Designing a minibinder against Streptomyces WhiB

The target is the transcriptional regulator WhiB from Streptomyces.

Target sequence: MENWRMHAACREEDPDLFFPIGSTGPALVQTEEAKAVCRTCPVQAACLEWALENGQDSGVWGGLSENERRALKRRNRRRAEARGGGAA

Starting binder sequence: SRYEKIKRVMRKILKYIKKKFPDMDAHELYSKAFEFVLKNVDKLSEKELIEKAKKALEEFANQ

Predicted starting complex, target first:
């Protein structure tokens, strides 16, 4: 449902919180702050799923950083390949 | 620096988003602008980045 966005906790925050620049010091702190907001979000899972499906390359979505989502996509692809050769 | 350029540009774009599209999801609009800026920050001036990002957001909003 596209209405899941209306319930997202991040709507109460400035968007820039969720788009840290870089991977050091202040950006890591900002990333953790954004994740903390996402952990309170009633639609966190829907947000993450949408971000994965829609190729959101940057920012914290659904409680995961861009690197974490990239790693998750790689794991999902490897799991799908392994499952495709066996049970599923 | 590249970091500071991105910060300045995105701060101005966020002000524009809040002013022009108060009824739309600022998170989604910011995301679209941020991706554009990251992709083009080395190719375009701050003024060009802001101008082109604003235009792209208006086109998206009018769909």
């Amino acid at each position: 449902m596209e209405n899941w966005r209306m319930h997202a906790a991040c709507r109460e925050e400035d968007p820039d919180l969720f788009f840290p620049i870089g991977s050091t010091g202040p950006a890591l702190v900002q990333t953790e702050e954004a994740k903390a907001v996402c952990r309170t979000c009633p639609v966190q899972a829907a947000c993450l799923e949408w971000a994965l499906e829609n190729g959101q390359d940057s920012g914290v979505w659904g409680g995961l950083s861009e690197n974490e989502r990239r790693a998750l996509k790689r794991r999902n692809r490897r799991r799908a390949e392994a499952r495709g050769g066996g049970a599923a | 620096s590249r970091y500071e350029k991105i910060k300045r540009v995105m701060r101005k774009i966020l002000k524009y988003i809040k002013k022009k599209f108060p009824d739309m999801d600022a998170h989604e609009l910011y995301s679209k602008a941020f991706e554009f800026v990251l992709k083009n920050v080395d190719k375009l001036s701050e003024k060009e980045l802001i101008e082109k990002a604003k235009k792209a957001l208006e086109e998206f909003a009018n769909q």

All structures and binding effects described here are computed predictions, not experimental measurements.

Design 1. Binder Tyr30 to Arg and Glu35 to Phe together rank worse than the starting design, which remains the baseline. In the baseline, Tyr30 on the second helix lies against target Pro15, Asp16 and Phe19, while binder Glu35 hydrogen-bonds to target Ser58. The variant cannot be placed reliably, so its contacts are unknown. Loss of the tyrosine's broad packing surface is one plausible cause.

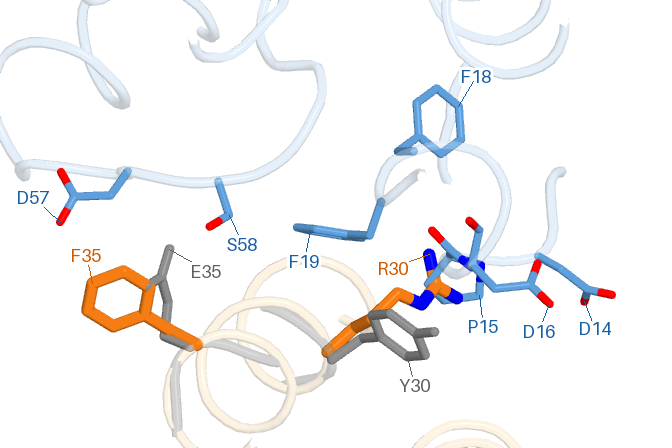
Tyr30 to Arg and Glu35 to Phe are overlaid on the baseline pose near target Pro15, Phe19 and Ser58, with old side chains gray, new ones orange and target residues blue. Each close-up shows one of several predicted models, with close polar atoms joined by dashes; only those that persist from model to model count as bonds in the text.

Design 2. With binder Lys7 to Tyr and Leu38 to Phe, computed binding goes down. Lys7, on the first helix, rests against target Ile21, and Leu38, on the second, only grazes target Ser58. The rings may be too bulky for these sites, but there is no dependable model of the new complex to check.

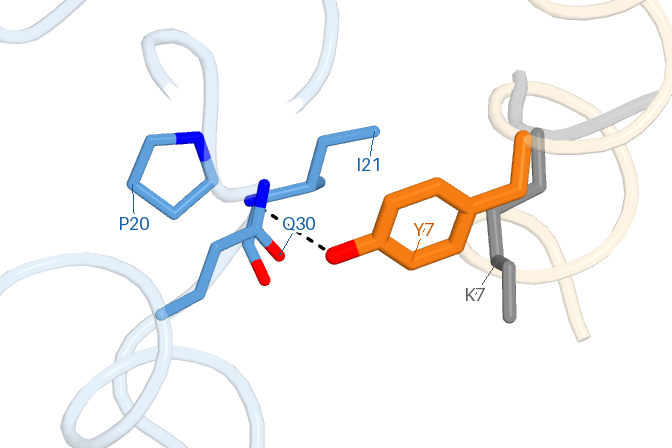
Binder Lys7 to Tyr is shown with target Pro20, Ile21 and Gln30.

Design 3. Changing binder Lys18 to His and Glu28 to Pro leaves the ranking about the same, and neither is kept. Position 18 has no stable partner before or after. Pro28 replaces a salt bridge to target Arg5 with simple packing, while binder Glu35 gains a hydrogen bond to the backbone of target Asp57. The salt bridge appears either dispensable or compensated.

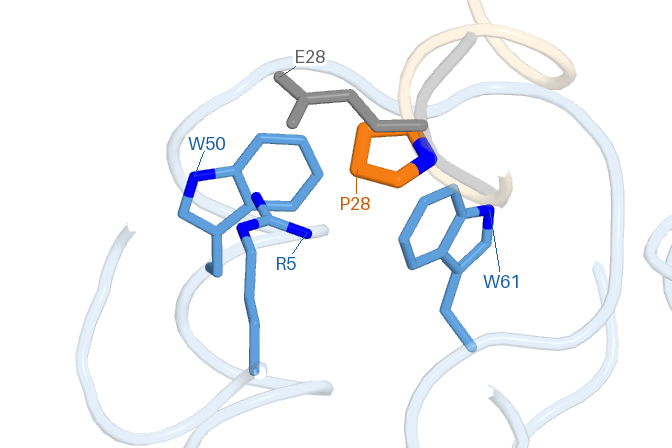
Binder Glu28 to Pro appears beside target Arg5, Trp50 and Trp61.

Design 4. The predicted effect of binder Leu14 to Phe with Glu35 to His is neutral, so the baseline stands. Phe14, on the first helix, touches target Pro15 as leucine does. His35 gives up the hydrogen bonds to target Ser58 but also removes a negative charge from beside target Asp57, and binder Lys7 gains a salt bridge to target Asp16. These gains and losses may cancel.

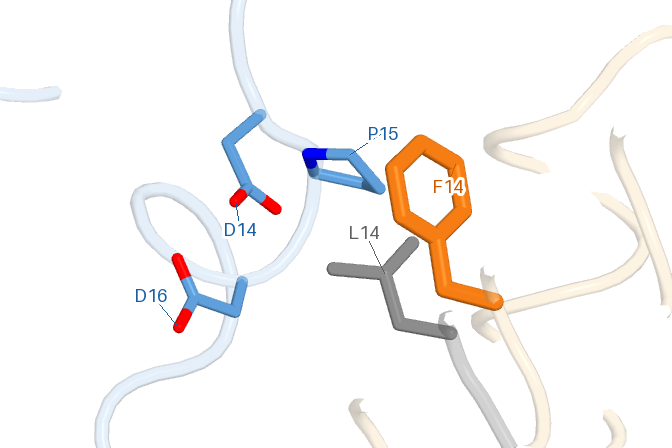
Binder Leu14 to Phe is drawn with target Asp14, Pro15 and Asp16.

Design 5. Binder Lys18 to Arg and Glu28 to Asn make no appreciable difference to computed binding and are not adopted. Arg18 only brushes target Glu13 and Pro15. Asn28 lies against target Arg5 without the former charge pairing, and binder Glu35 again finds the backbone of target Asp57. As with proline, position 28 seems to tolerate a neutral residue.

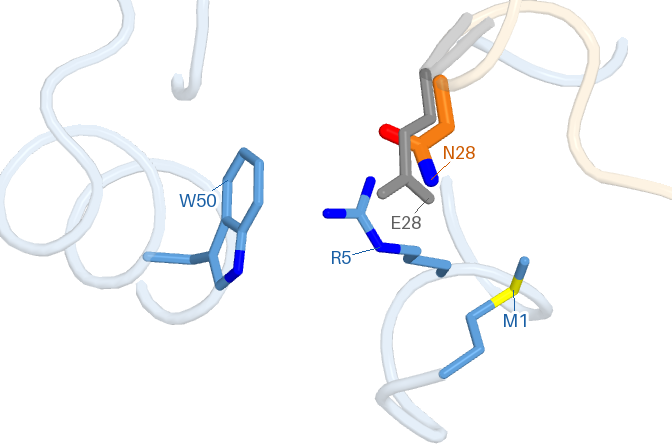
Binder Glu28 to Asn is shown near target Met1, Arg5 and Trp50.

Design 6. The calculation disfavors binder Tyr30 to Lys combined with Ser31 to Leu. Both original residues contact target Phe19, and Ser31 also hydrogen-bonds to target Gln56. No trustworthy pose emerges for the variant. Lysine lacks a flat ring and leucine lacks a hydroxyl, so either substitution could be responsible.

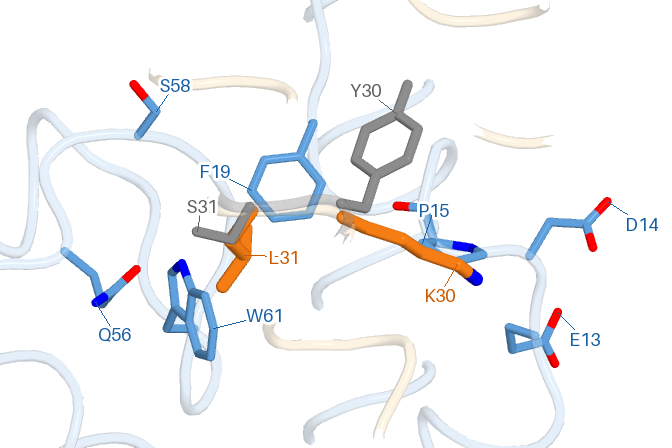
Binder Tyr30 to Lys and Ser31 to Leu are overlaid on the baseline pose beside target Pro15, Phe19, Gln56 and Trp61.

Design 7. A binder carrying Asp25 to Asn and Glu35 to Asp ranks about level with the baseline, which stays in place. Position 25, in the loop between the first two helices, goes from a salt bridge with target Arg5 to a glancing contact. Asp35 keeps a hydrogen bond to target Ser58, though not to its backbone, and no longer sits close to target Asp57. Reduced repulsion may offset the lost attractions.

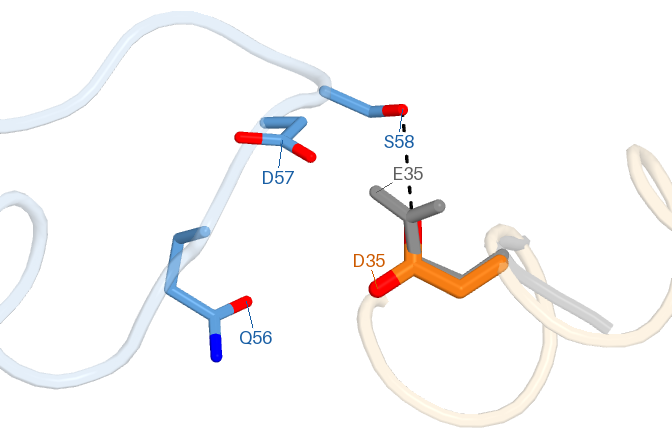
Binder Glu35 to Asp appears with target Gln56, Asp57 and Ser58.

Design 8. After Lys7 to Phe and Lys18 to Asn, the binder is predicted to bind more weakly. Its placement is uncertain, so only the old contacts offer clues: Lys7 touches target Ile21, whereas Lys18 has no lasting partner. Since other substitutions at 18 occur in neutral designs, suspicion falls on the aromatic ring at 7, echoing design 2.

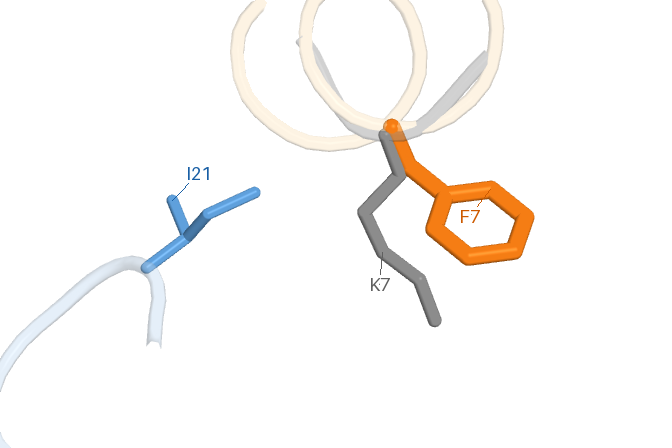
Binder Lys7 to Phe is overlaid on the baseline pose next to target Ile21.

Design 9. Binder Glu28 to Arg with Tyr30 to Asn has a negative predicted effect. The model does not settle on a bound arrangement. Judging from the baseline, Arg28 would bring a positive charge toward target Arg5, and Asn30 would cover less of target Pro15 and Phe19 than tyrosine does. Either could contribute.

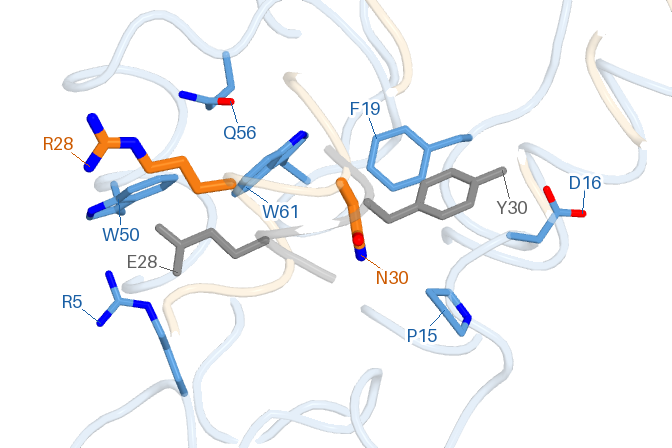
Binder Glu28 to Arg and Tyr30 to Asn are shown with target Arg5, Pro15, Asp16 and Phe19.

Design 10. Computed binding goes down with binder Tyr30 to Leu and Phe34 to Leu. In the baseline these rings, a helical turn apart, share target Phe19, and Phe34 extends to target Ile21 and Ser58. The variant's contacts cannot be assigned with confidence. Because leucine is also hydrophobic, the result suggests that ring size or shape matters at one or both positions.

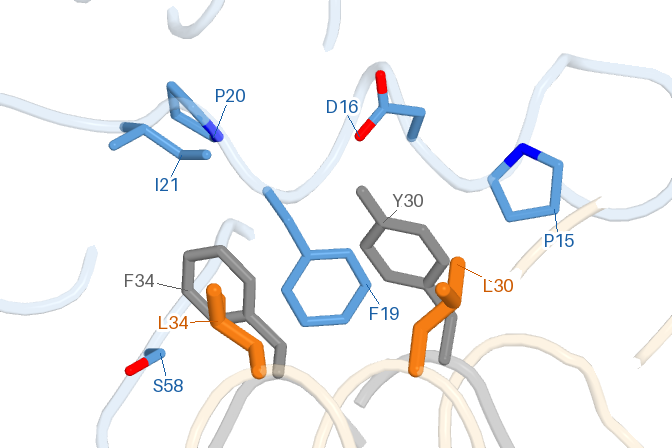
Binder Tyr30 to Leu and Phe34 to Leu are drawn with target Pro15, Phe19, Ile21 and Ser58.

Design 11. With binder Asp25 to Tyr and Glu35 to Ser, the design ranks far better and becomes the baseline. Tyr25 trades the salt bridge to target Arg5 for packing across target Trp4, Arg5 and Cys10. Ser35 only skims target Ser58, losing the hydrogen bonds but also the like charge near target Asp57. The new aromatic packing is the likelier source of the gain, since designs 4 and 7 relieve that repulsion without benefit, but neither substitution is tested alone.

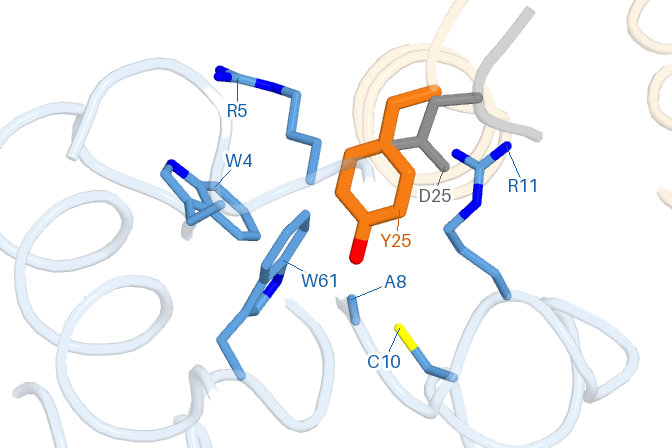
Binder Asp25 to Tyr is shown among target Trp4, Arg5, Cys10 and Arg11.

Design 12. Binder Lys7 to Arg and His27 to Lys send computed binding sharply up, and both are carried forward. Arg7 retains contact with target Ile21 and adds hydrogen bonds to target Gln30 and the backbone of target Phe19. On the second helix, His27 touches target Cys10, Pro15 and Phe18; Lys27 instead lies against target Cys10, Phe18, Phe19 and Trp61 and hydrogen-bonds to the backbone of target Val60. Lysine may suit this site because its flexible carbon chain can run along aromatic rings while its amine reaches a carbonyl. The credit cannot be divided between the substitutions.

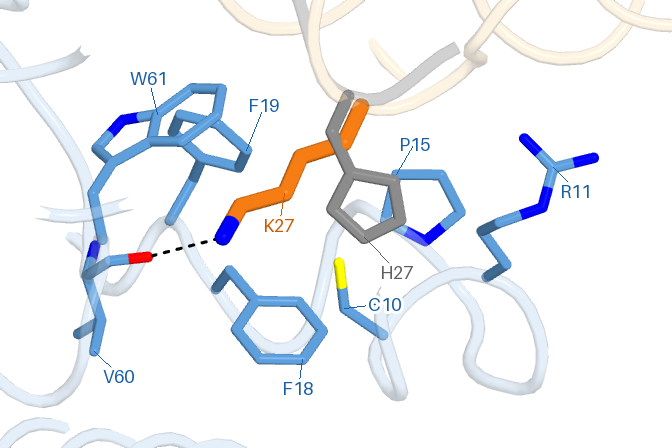
Binder His27 to Lys appears among target Cys10, Phe18, Phe19, Val60 and Trp61.

Design 13. Binder Tyr3 to Asp with Glu28 to Asp is favored by the calculation and gives the new baseline. Asp3, on the first helix, still touches target Ile21, and Asp28 keeps the salt bridge to target Arg5 while leaving target Trp50. These local contacts do not explain the gain. Elsewhere, binder Lys18 forms a salt bridge with target Asp14, binder Leu14 reaches target Asp16, and binder Ala26 meets target Pro15. Binder Tyr25 and Lys27 lose touch with target Trp61 and Cys10, respectively. A small shift in how the binder sits may be responsible.

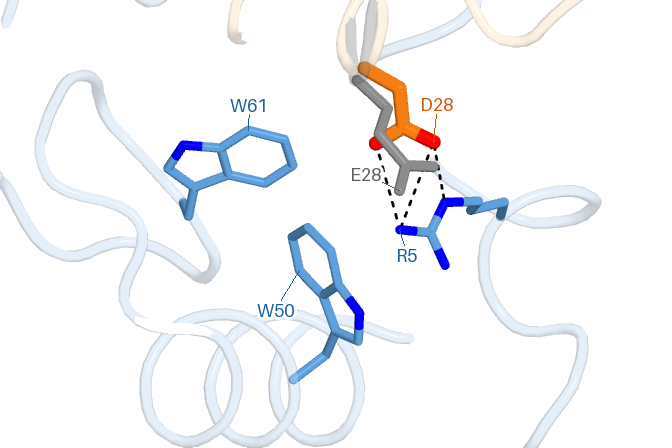
Binder Glu28 to Asp is drawn beside target Arg5, Trp50 and Trp61.

Design 14. The predicted effect of binder Lys27 to Phe and Phe34 to Trp is strongly negative. Phe27 lies against target Cys10, Pro15, Phe18 and Phe19 but loses target Trp61 and the hydrogen bond to target Val60. Trp34 keeps target Phe19 and Ile21 but leaves Ser58. The contacts just gained by binder Leu14, Lys18 and Ala26 disappear, although binder Arg7 and Tyr30 gain hydrogen bonds to the target's Phe19 backbone and Asp16, respectively. The larger side chains may push the binder out of its close fit.

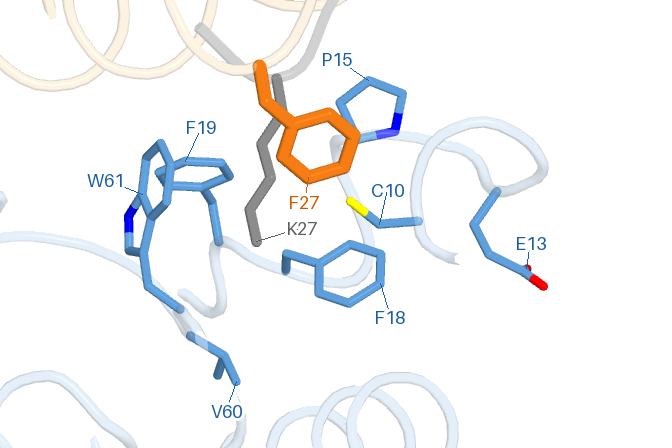
Binder Lys27 to Phe is shown with target Cys10, Pro15, Phe18, Phe19, Val60 and Trp61.

Design 15. Computed binding holds roughly steady with binder Asp3 to Met and Ala26 to Leu, and the baseline is retained. Met3 contacts target Ile21 and Leu26 contacts target Pro15, just as their predecessors do. The added hydrophobic bulk finds no new partners, which may be why it brings no advantage.

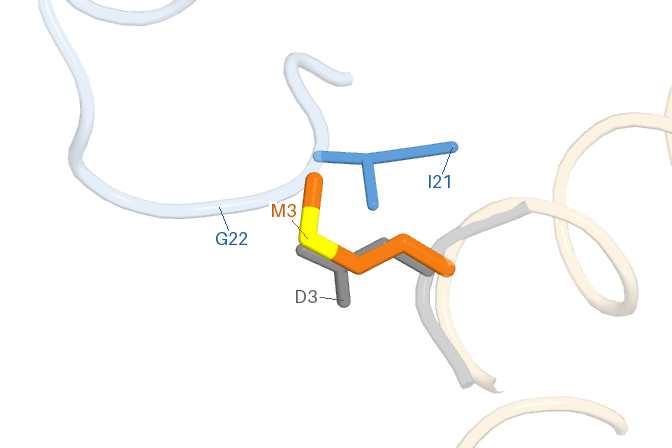
Binder Asp3 to Met appears next to target Ile21 and Gly22.

Design 16. With Lys27 to Tyr and Ser31 to Leu, the binder is predicted to bind much more weakly. Tyr27 preserves lysine's contacts, including the hydrogen bond to the target Val60 backbone, and adds target Cys10. Leu31 stays against target Phe19 and Trp61 but now touches target Gln56 without a hydrogen bond. The Val60 bond is evidently not sufficient; crowding, loss of lysine's charge or loss of serine's hydroxyl could each explain the drop.

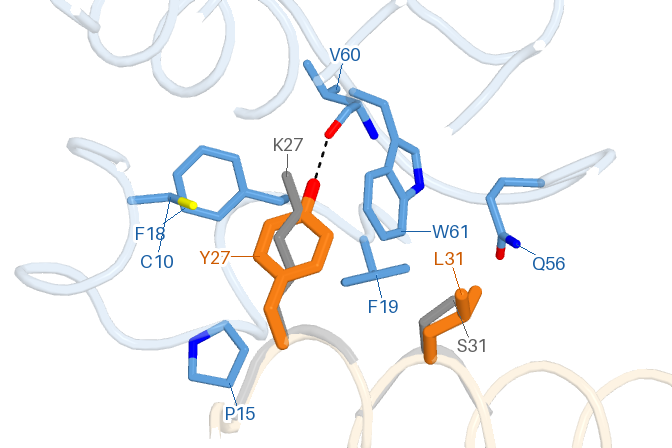
Binder Lys27 to Tyr and Ser31 to Leu are drawn with target Phe18, Phe19, Gln56, Val60 and Trp61.

Design 17. Binder Arg7 to Asp with Tyr30 to His ranks worse than the baseline. Asp7 still touches target Ile21, and His30 keeps target Pro15, Asp16 and Phe19 while adding a hydrogen bond to Asp16. However, binder Leu14 loses target Asp16, and the salt bridge from binder Lys18 to target Asp14 breaks. Reversing a charge near this acidic stretch of the target, or shrinking the ring at 30, may unsettle the first helix's contacts.

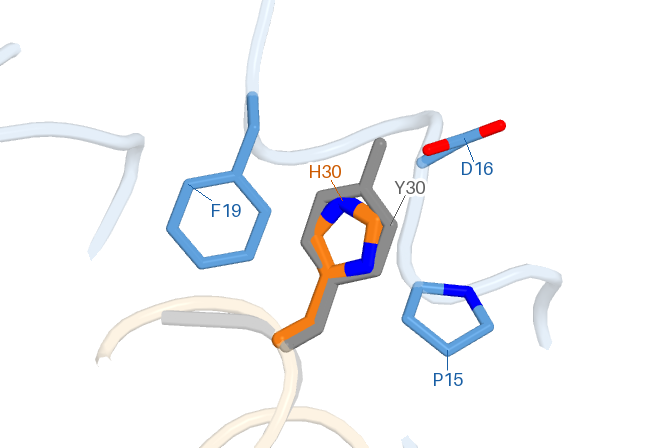
Binder Tyr30 to His is shown against target Pro15, Asp16 and Phe19.

The best design overall is design 13, which ranks far better than the start and has a confidently predicted interface. It carries Tyr3 to Asp, Lys7 to Arg, Asp25 to Tyr, His27 to Lys, Glu28 to Asp and Glu35 to Ser.

Final binder sequence: SRDEKIRRVMRKILKYIKKKFPDMYAKDLYSKAFSFVLKNVDKLSEKELIEKAKKALEEFANQ

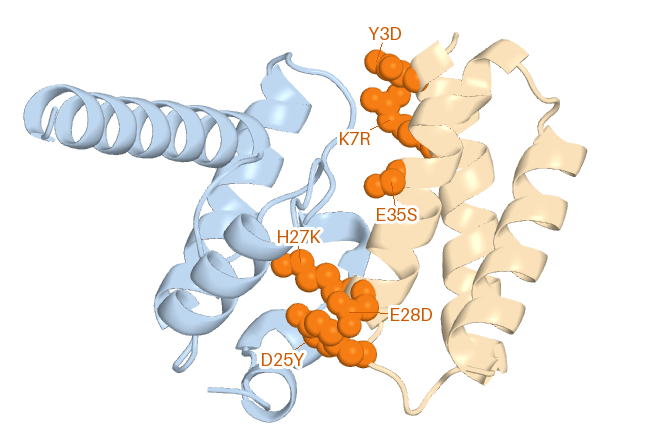
The whole final complex is shown with the target pale blue, the binder pale orange and the side chains that differ from the start as orange spheres.

The predictions favor a binder that covers the target's hydrophobic surface at Pro15, Phe18, Phe19, Ile21 and Trp61 while pairing with nearby polar groups. Because substitutions come in pairs, preferences at single positions are inferences. On the binder's second helix, the favored set is a slender, positive Lys27 reaching the target Val60 backbone, aromatic Tyr30 and Phe34 around target Phe19, and a small Ser31 that hydrogen-bonds to target Gln56. In the binder's loop, Tyr25 extends the packing to target Trp4, Arg5, Cys10 and Arg11, and is favored together with a small, neutral serine at binder position 35.

On the binder's first helix, Ile6 and a long, positive Arg7 meet target Ile21, although the arginine's hydrogen bonds come and go between models, and Leu14 covers target Pro15 and its neighbors. Salt bridges join binder Lys18 to target Asp14 and binder Asp28 to target Arg5, though neutral residues at 28 seem tolerated in the starting design. Binder positions 3 and 26 also appear permissive. The calculation disfavors designs that replace Tyr30 or Phe34, put an aromatic or acidic residue at 7, place phenylalanine or tyrosine at 27, or enlarge Ser31 to leucine.